# Substitutions in a nanobody directed at a clostridial Se/S carrier-like protein

The target was a putative Se/S carrier protein-like domain-containing protein from Clostridia, and the sequence used may represent a single domain. The site lay across several strands, a neighbouring helix and adjoining loops, and combined nonpolar side chains with basic ones.

Target sequence: MTYYIIVFKNTYDAMSAEKKLNELKYNFKIMPTPTSITMSCGICVRIDSEDEIKSILNQEILEYKNIYLRENGEYILINE

Starting nanobody sequence: QVQLQESGGGLVQAGGSLRLSCAASGSDIASYDIGWYRQAPGKQREFVAISGDGFTYYAGSVKGRFTISRDNAKNTVYLQMNSLEPEDTAVYYCNVWTEDEDYWGQGTQVTVSA

In silico complex, binder last:
């Protein structure tokens, strides 16, 4: 299964992102942050759509730590 | 191939309590992360609560009022809802997932009257 996750430094940023993405009607899911990703908030945002993740990044609407791609059983860092 | 069935919804007056149940079959929920979401008419489905290994998180609007839990022996997930308000009215969905699998129930209606 392939999807993107947006990872945050703290809970405030994660919950602010949830609110903003919901208001803008993006398709996303809140999920637990994978344990292999450290120094981060324990929850993250999952985005399945490549078009939506690109839109979110281009609009610069979130404070986030990193973005990963889930692919072939691994989380691949794709942005800072 | 996990099958989920929510129950426990209904009509309740503001200030009241309900306990939702989500019974799973086809697989053991001990292997999954568990969440509750809700959807009011004409609105997008929104996050309510998540339970994983050793942690829980709640949406700000329900924190302190709602409690997610699980009973692995009964293969069941619960959402205890206290101090209900009319804005809590929605269809509530349970969701179980791994990093590669994602399953949803059909939902149970909760209606909170003033």
């Amino acid at each position: 299964m392939t999807y993107y996750i947006i990872v945050f430094k703290n809970t405030y940023d994660a919950m602010s992102a949830e609110k903003k993405l919901n208001e803008l009607k993006y398709n996303f899911k809140i999920m637990p942050t994978p344990t292999s990703i450290t120094m981060s908030c324990g929850i993250c945002v999952r985005i399945d759509s490549e078009d939506e993740i690109k839109s979110i990044l281009n609009q610069e609407i979130l404070e986030y730590k990193n973005i990963y791609l889930r692919e072939n059983g691994e989380y691949i860092l794709i942005n800072e | 191939q996990v099958q989920l069935q929510e129950s426990g919804g209904g009509l309740v007056q503001a200030g009241g309590s309900l306990r939702l149940s989500c019974a799973a079959s086809g697989s053991d929920i001990a292997s999954y992360d568990i969440g509750w979401y809700r959807q009011a008419p004409g609105k997008q489905r929104e996050f309510v609560a998540i339970s994983g290994d050793g942690f829980t998180y709640y949406a700000g609007s329900v924190k302190g009022r709602f409690t997610i839990s699980r009973d692995n022996a009964k293969n069941t997930v619960y959402l205890q809802m206290n101090s209900l308000e009319p804005e809590d009215t929605a269809v509530y969905y349970c969701n179980v997932w791994t990093e590669d699998e994602d399953y949803w129930g059909q939902g149970t209606q909760v209606t909170v009257s003033a």

All structures, and all verdicts on whether binding rose, fell or held steady, were computed rather than measured. Residues are numbered sequentially along each chain, not by an antibody scheme. Each variant was made from, and compared with, the best design so far, termed the reference.

In the starting model, the binder's Tyr37, Phe47, Ile50 and Trp97 gathered around the target segment from Lys29 to Pro32, with Asp33 and Phe55 also against the proline. Acidic residues of the binder's CDR3 formed salt bridges with target Lys29 and Arg70.

## Phe57, Phe99 and Glu100

Phenylalanine in place of both Tyr57 and Glu99, with glutamate in place of Asp100, gave a poorer predicted binder. In the reference, Tyr57 of CDR2 lay against target Gly42 and Ile43, while both CDR3 acids paired with target Arg70. Losing one of those charges may have mattered, but the variant could not be placed reliably on the target.

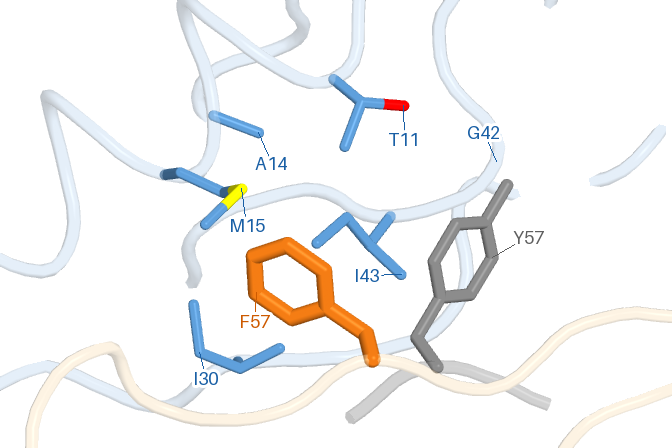
Phenylalanine in place of Tyr57 near target Gly42 and Ile43, with the old side chain gray, the new one orange and target residues blue. Here and below, any dashes link polar atoms that lie close in one sampled model; a bond that most other predictions lack is treated as absent in the text.

## Leu55 and Phe97

Leucine in place of Phe55 and phenylalanine in place of Trp97 left predicted binding about the same. Position 55 in CDR2 lost its contact with target Pro32. The smaller ring at 97 in CDR3 still covered target Lys29, Met31 and Pro32 and also reached Ile30, suggesting that a single ring sufficed. Binder Asp102 gained a salt bridge to target Arg46, but neither substitution was kept.

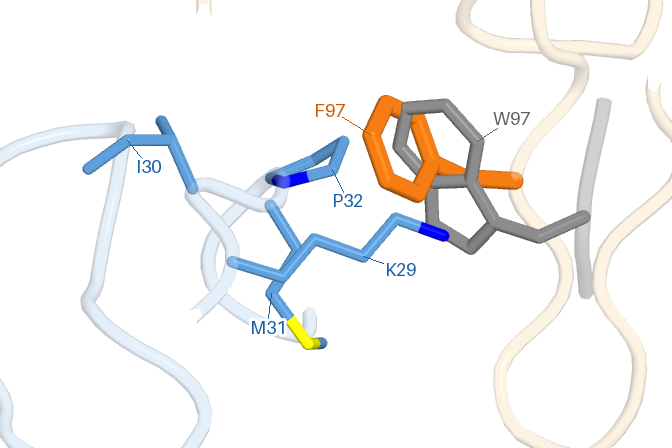
Phenylalanine in place of Trp97 beside target Lys29 to Pro32.

## Phe57, Arg99 and Asn100

With phenylalanine in place of Tyr57, arginine in place of Glu99 and asparagine in place of Asp100, the nanobody was a far poorer predicted binder. Both acidic partners of target Arg70 were removed, and one became positively charged. Repulsion was a plausible contributor, although no dependable model of the complex emerged.

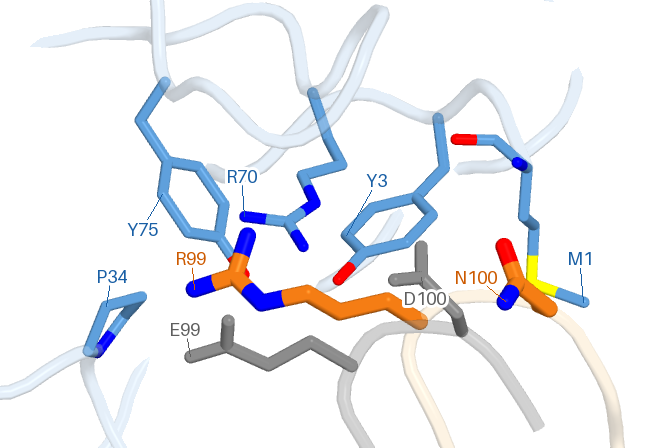
Arginine in place of Glu99 and asparagine in place of Asp100, overlaid on the reference pose near target Arg70 and Tyr75.

## Phe97 and Asp101

Phenylalanine in place of Trp97 and aspartate in place of Glu101 produced a comparable predicted binder, and the reference stood. Phe97 preserved the packing against target Lys29, Met31 and Pro32. Glu101 had only grazed target Met1, so the shorter acid, which made no consistent contact, probably had little to lose.

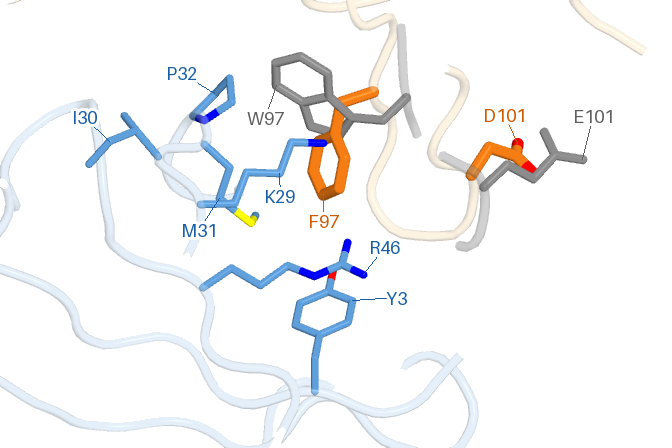
Phenylalanine in place of Trp97 and aspartate in place of Glu101, with target Lys29, Met31, Pro32 and Arg46.

## Val50, Phe57 and Ile95

A variant with valine in place of Ile50, phenylalanine in place of Tyr57 and isoleucine in place of Asn95 was a poorer predicted binder. Ile50 had spanned target Ile30, Met31 and Pro32, and Asn95 had hydrogen-bonded to target Lys29. Valine has less reach and an isoleucine side chain cannot form that bond, but the uncertain pose left the cause open.

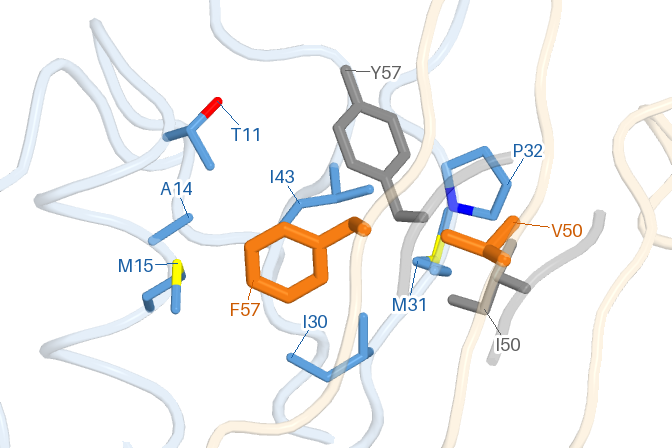
Phenylalanine in place of Tyr57 and valine in place of Ile50, near target Ile30 to Pro32 and Ile43.

## Pro55 and Leu57

Proline in place of Phe55 and leucine in place of Tyr57 made a poorer predicted binder. The two CDR2 rings had rested on target Pro32 and on Gly42 and Ile43, respectively. The new contacts could not be established; proline may have constrained the loop, or leucine may have fitted less well than a flat ring.

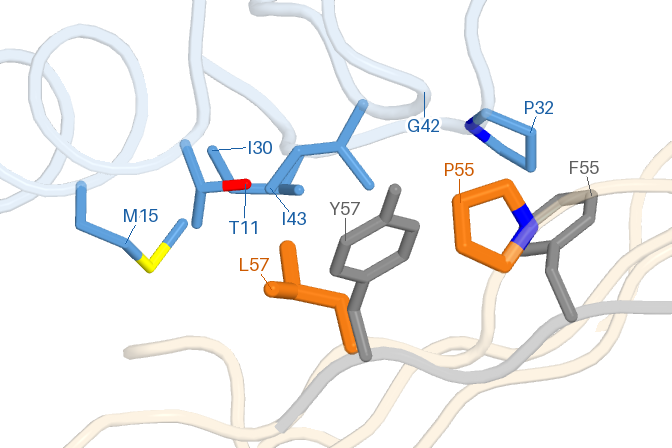
Leucine in place of Tyr57 and proline in place of Phe55, overlaid on the reference pose near target Pro32, Gly42 and Ile43.

## Thr31, Val34 and Phe97

Threonine in place of Ser31, valine in place of Ile34 and phenylalanine in place of Trp97 made little difference to predicted binding and were not retained. Neither CDR1 position engaged the target steadily, before or after. Phe97 again kept the tryptophan's partners, while binder Gln44 ceased to lie against target Lys25.

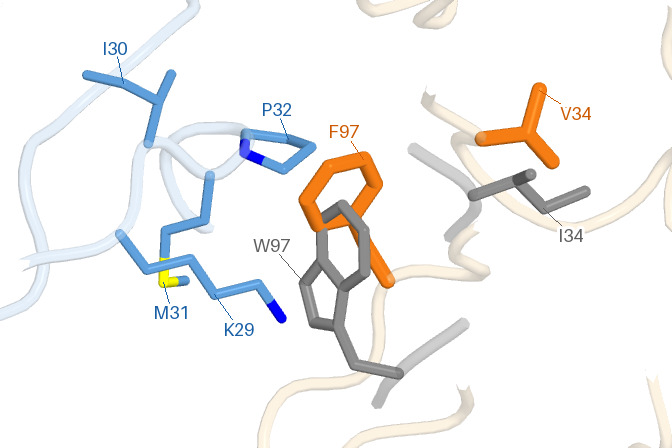
Phenylalanine in place of Trp97 and valine in place of Ile34, with target Lys29 to Pro32.

## Val50 and Tyr100

Valine in place of Ile50, together with tyrosine in place of Asp100, yielded a much poorer predicted binder. No reliable pose was found. The pair shortened a side chain over target Ile30 to Pro32 and removed a charge paired with target Arg70, and either loss could have contributed.

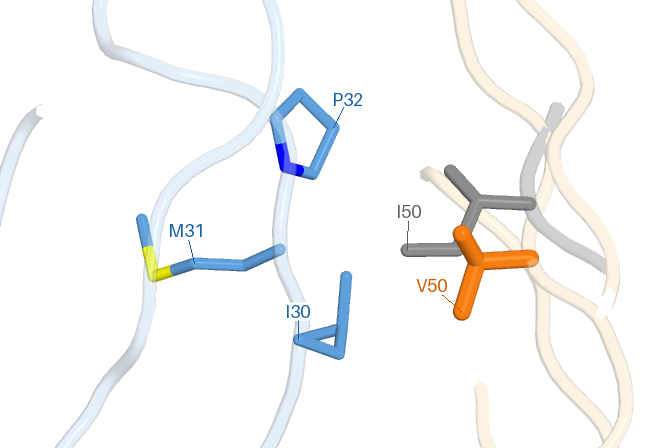
Valine in place of Ile50 beside target Ile30, Met31 and Pro32.

## Ala52 and Phe97

Alanine in place of Gly52 and phenylalanine in place of Trp97 gave a better predicted binder, which became the reference. Where glycine had made no steady contact, Ala52 in CDR2 met target Pro32, while Phe97 maintained the packing on Lys29, Met31 and Pro32. The added methyl group may have filled a small gap beside the proline, although alanine was never tested without Phe97. In the framework, binder Gln44 exchanged packing on target Lys25 for a hydrogen bond to Asn22, and binder Glu46 approached the like-charged target Glu18.

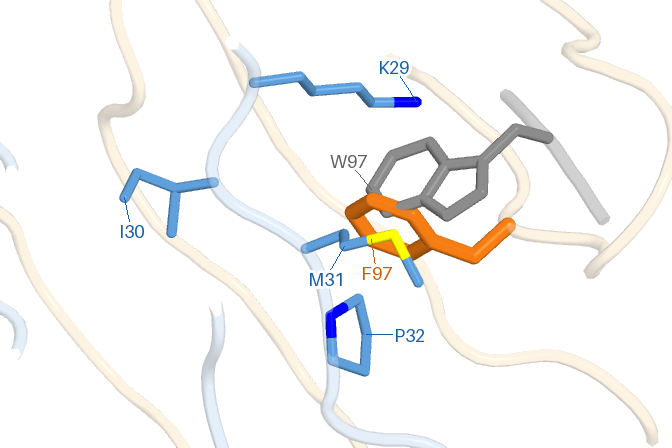
Phenylalanine in place of Trp97, with target Lys29, Ile30, Met31 and Pro32.

## Lys57, Leu97 and Asp99

With lysine in place of Tyr57, leucine in place of Phe97 and aspartate in place of Glu99, predicted binding was far poorer. The variant lacked two rings that had covered largely nonpolar target surface, and its shorter acid may have reached target Arg70 less easily. Its placement was too uncertain to distinguish these explanations.

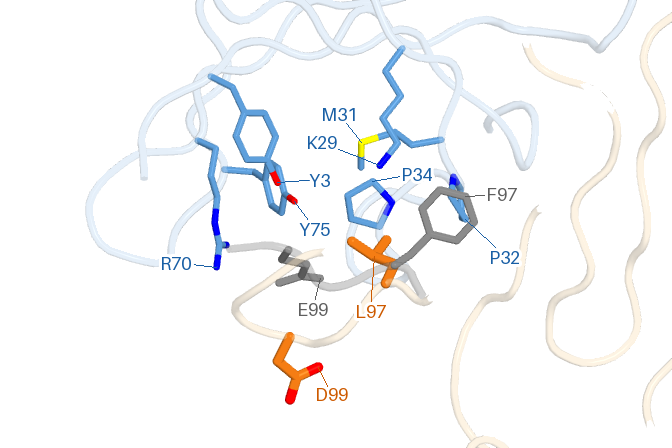
Leucine in place of Phe97 and aspartate in place of Glu99, overlaid on the reference pose near target Met31, Pro32 and Arg70.

## Met33 and Gln97

Methionine in place of Asp33 and glutamine in place of Phe97 resulted in a far poorer predicted binder. Both original residues had touched target Pro32, and Phe97 also Lys29 and Met31. A polar amide probably suited this patch less than either aromatic ring, but there was no trustworthy pose, and methionine may also have been responsible.

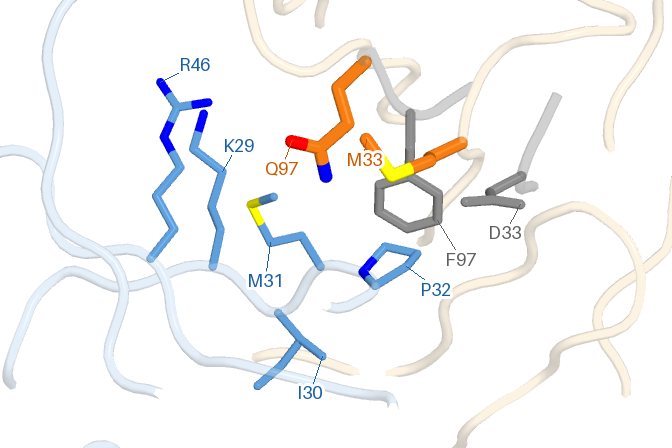
Glutamine in place of Phe97 and methionine in place of Asp33, with target Lys29 to Pro32 and Arg46.

## Leu55 and Ser98

The variant with leucine in place of Phe55 and serine in place of Thr98 was a better predicted binder, and both substitutions were carried forward. Neither position made steady target contact in this variant or its reference, so direct contacts did not explain the gain.

Elsewhere, binder Glu46 left target Glu18 and hydrogen-bonded to Asn22, possibly easing repulsion. Binder Gln44 moved from that asparagine back to target Lys25, and binder Phe47 lost a contact with target Met15.

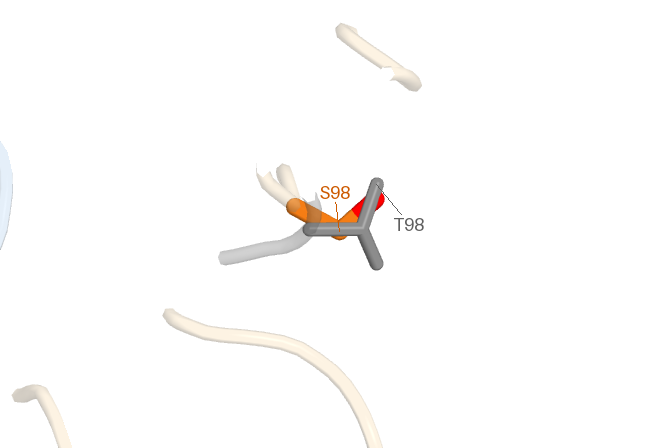
Serine in place of Thr98, with no target residue near enough to be drawn.

## Phe50 and Leu58

Phenylalanine in place of Ile50 and leucine in place of Tyr58 made the nanobody a far poorer predicted binder. Ile50 had contacted target Ile30 and Met31, whereas the bulkier ring lay on Met31, Pro32 and Ile43. Position 58 lost a marginal contact with target Met15. Hydrogen bonds from binder Gln44 to the target Lys25 backbone and from binder Glu99 to target Tyr75 disappeared, although binder Asp102 gained a salt bridge to target Arg46. These scattered changes suggested that the pair altered how the nanobody sat.

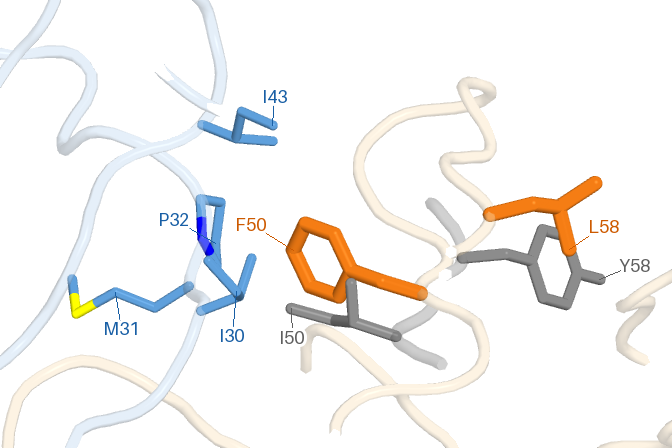
Phenylalanine in place of Ile50 and leucine in place of Tyr58, near target Ile30 to Pro32 and Ile43.

## Asn57 and Gln102

Asparagine in place of Tyr57, combined with glutamine in place of Asp102, gave a much poorer predicted binder. Tyr57 had rested on target Ile43, and Asp102 had paired with target Lys29. The amides offered neither the ring's surface nor the acid's charge, a plausible explanation that could not be checked without a credible pose.

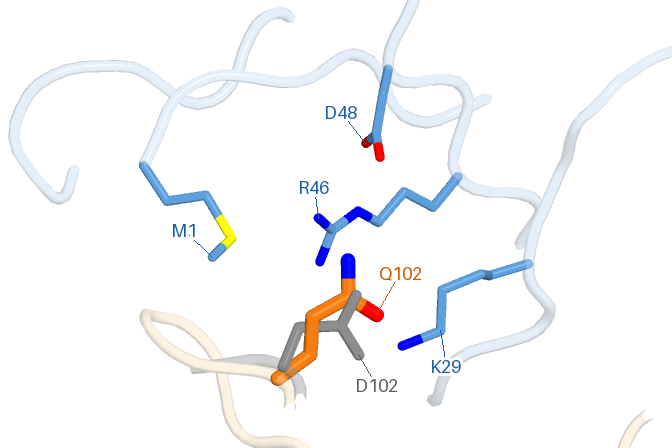
Glutamine in place of Asp102, overlaid on the reference pose near target Lys29, Arg46 and Asp48.

## Thr31, Asp54 and Ile56

Threonine in place of Ser31, aspartate in place of Gly54 and isoleucine in place of Thr56 produced a better predicted binder and a new reference. None of these positions touched the target consistently in either design, but binder Leu55 now reached target Gly42. The flanking substitutions may have adjusted CDR2, though the three contributions could not be separated.

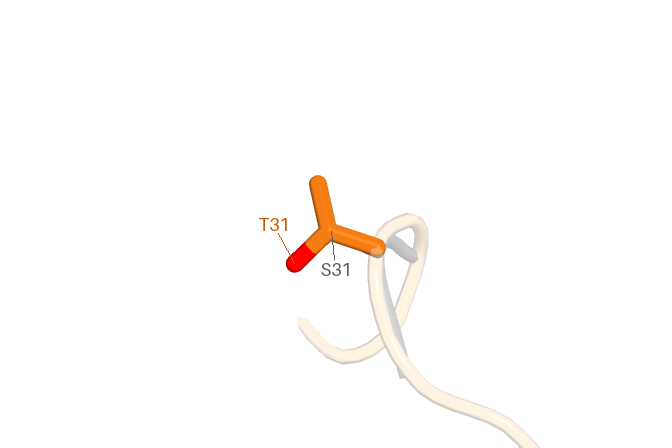
Threonine in place of Ser31, with no target residue close enough to appear.

## Ser30 and Asp101

With serine in place of Ala30 and aspartate in place of Glu101, predicted binding was essentially unchanged, and the reference was kept. Position 30 remained without a steady target partner, and either acid at 101 only brushed target Met1, consistent with peripheral roles.

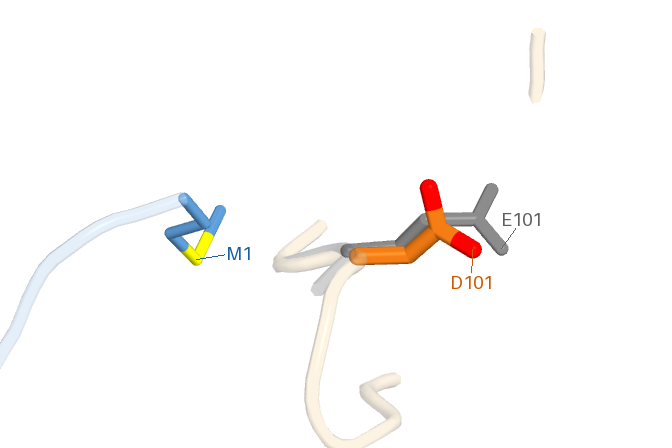
Aspartate in place of Glu101 near target Met1.

## The final design and the preferences of the site

The best design carried Thr31, Ala52, Asp54, Leu55, Ile56, Phe97 and Ser98. It was a far better predicted binder than the starting nanobody, and its interface was modelled with confidence.

Final sequence: QVQLQESGGGLVQAGGSLRLSCAASGSDIATYDIGWYRQAPGKQREFVAISADDLIYYAGSVKGRFTISRDNAKNTVYLQMNSLEPEDTAVYYCNVFSEDEDYWGQGTQVTVSA

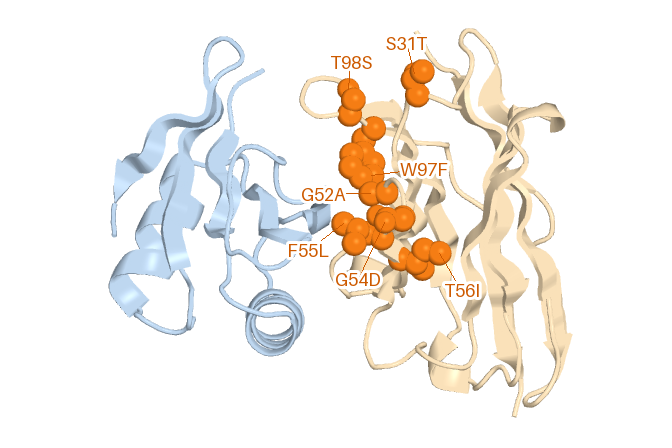
The final complex, with the target pale blue, the binder pale orange and side chains that differ from the start as orange spheres.

The predictions favored close, largely nonpolar packing over target Ile30 to Pro32, supplied by binder Phe47, Ile50, the small Ala52 and an aromatic ring at 97, with Asp33 alongside. Next to this core, binder Leu55 met target Gly42, and binder Tyr57 lay on target Thr11 and Ile43. The framework's Tyr37 and Gln44 hydrogen-bonded to the target backbone.

The models also favored acidic partners for the target's basic residues: binder Glu99 and Asp100 for Arg70, and binder Asp102 for Lys29. That lysine was further held by a hydrogen bond with binder Asn95 and by the rings of Tyr37 and Trp104.

The predictions argued against removing these CDR3 charges, resizing Ile50, replacing Tyr57 or placing a nonaromatic residue at 97, with the caveat that each such substitution was tested only alongside others. The favored variants preserved these features while adjusting CDR2 and positions with little direct target contact.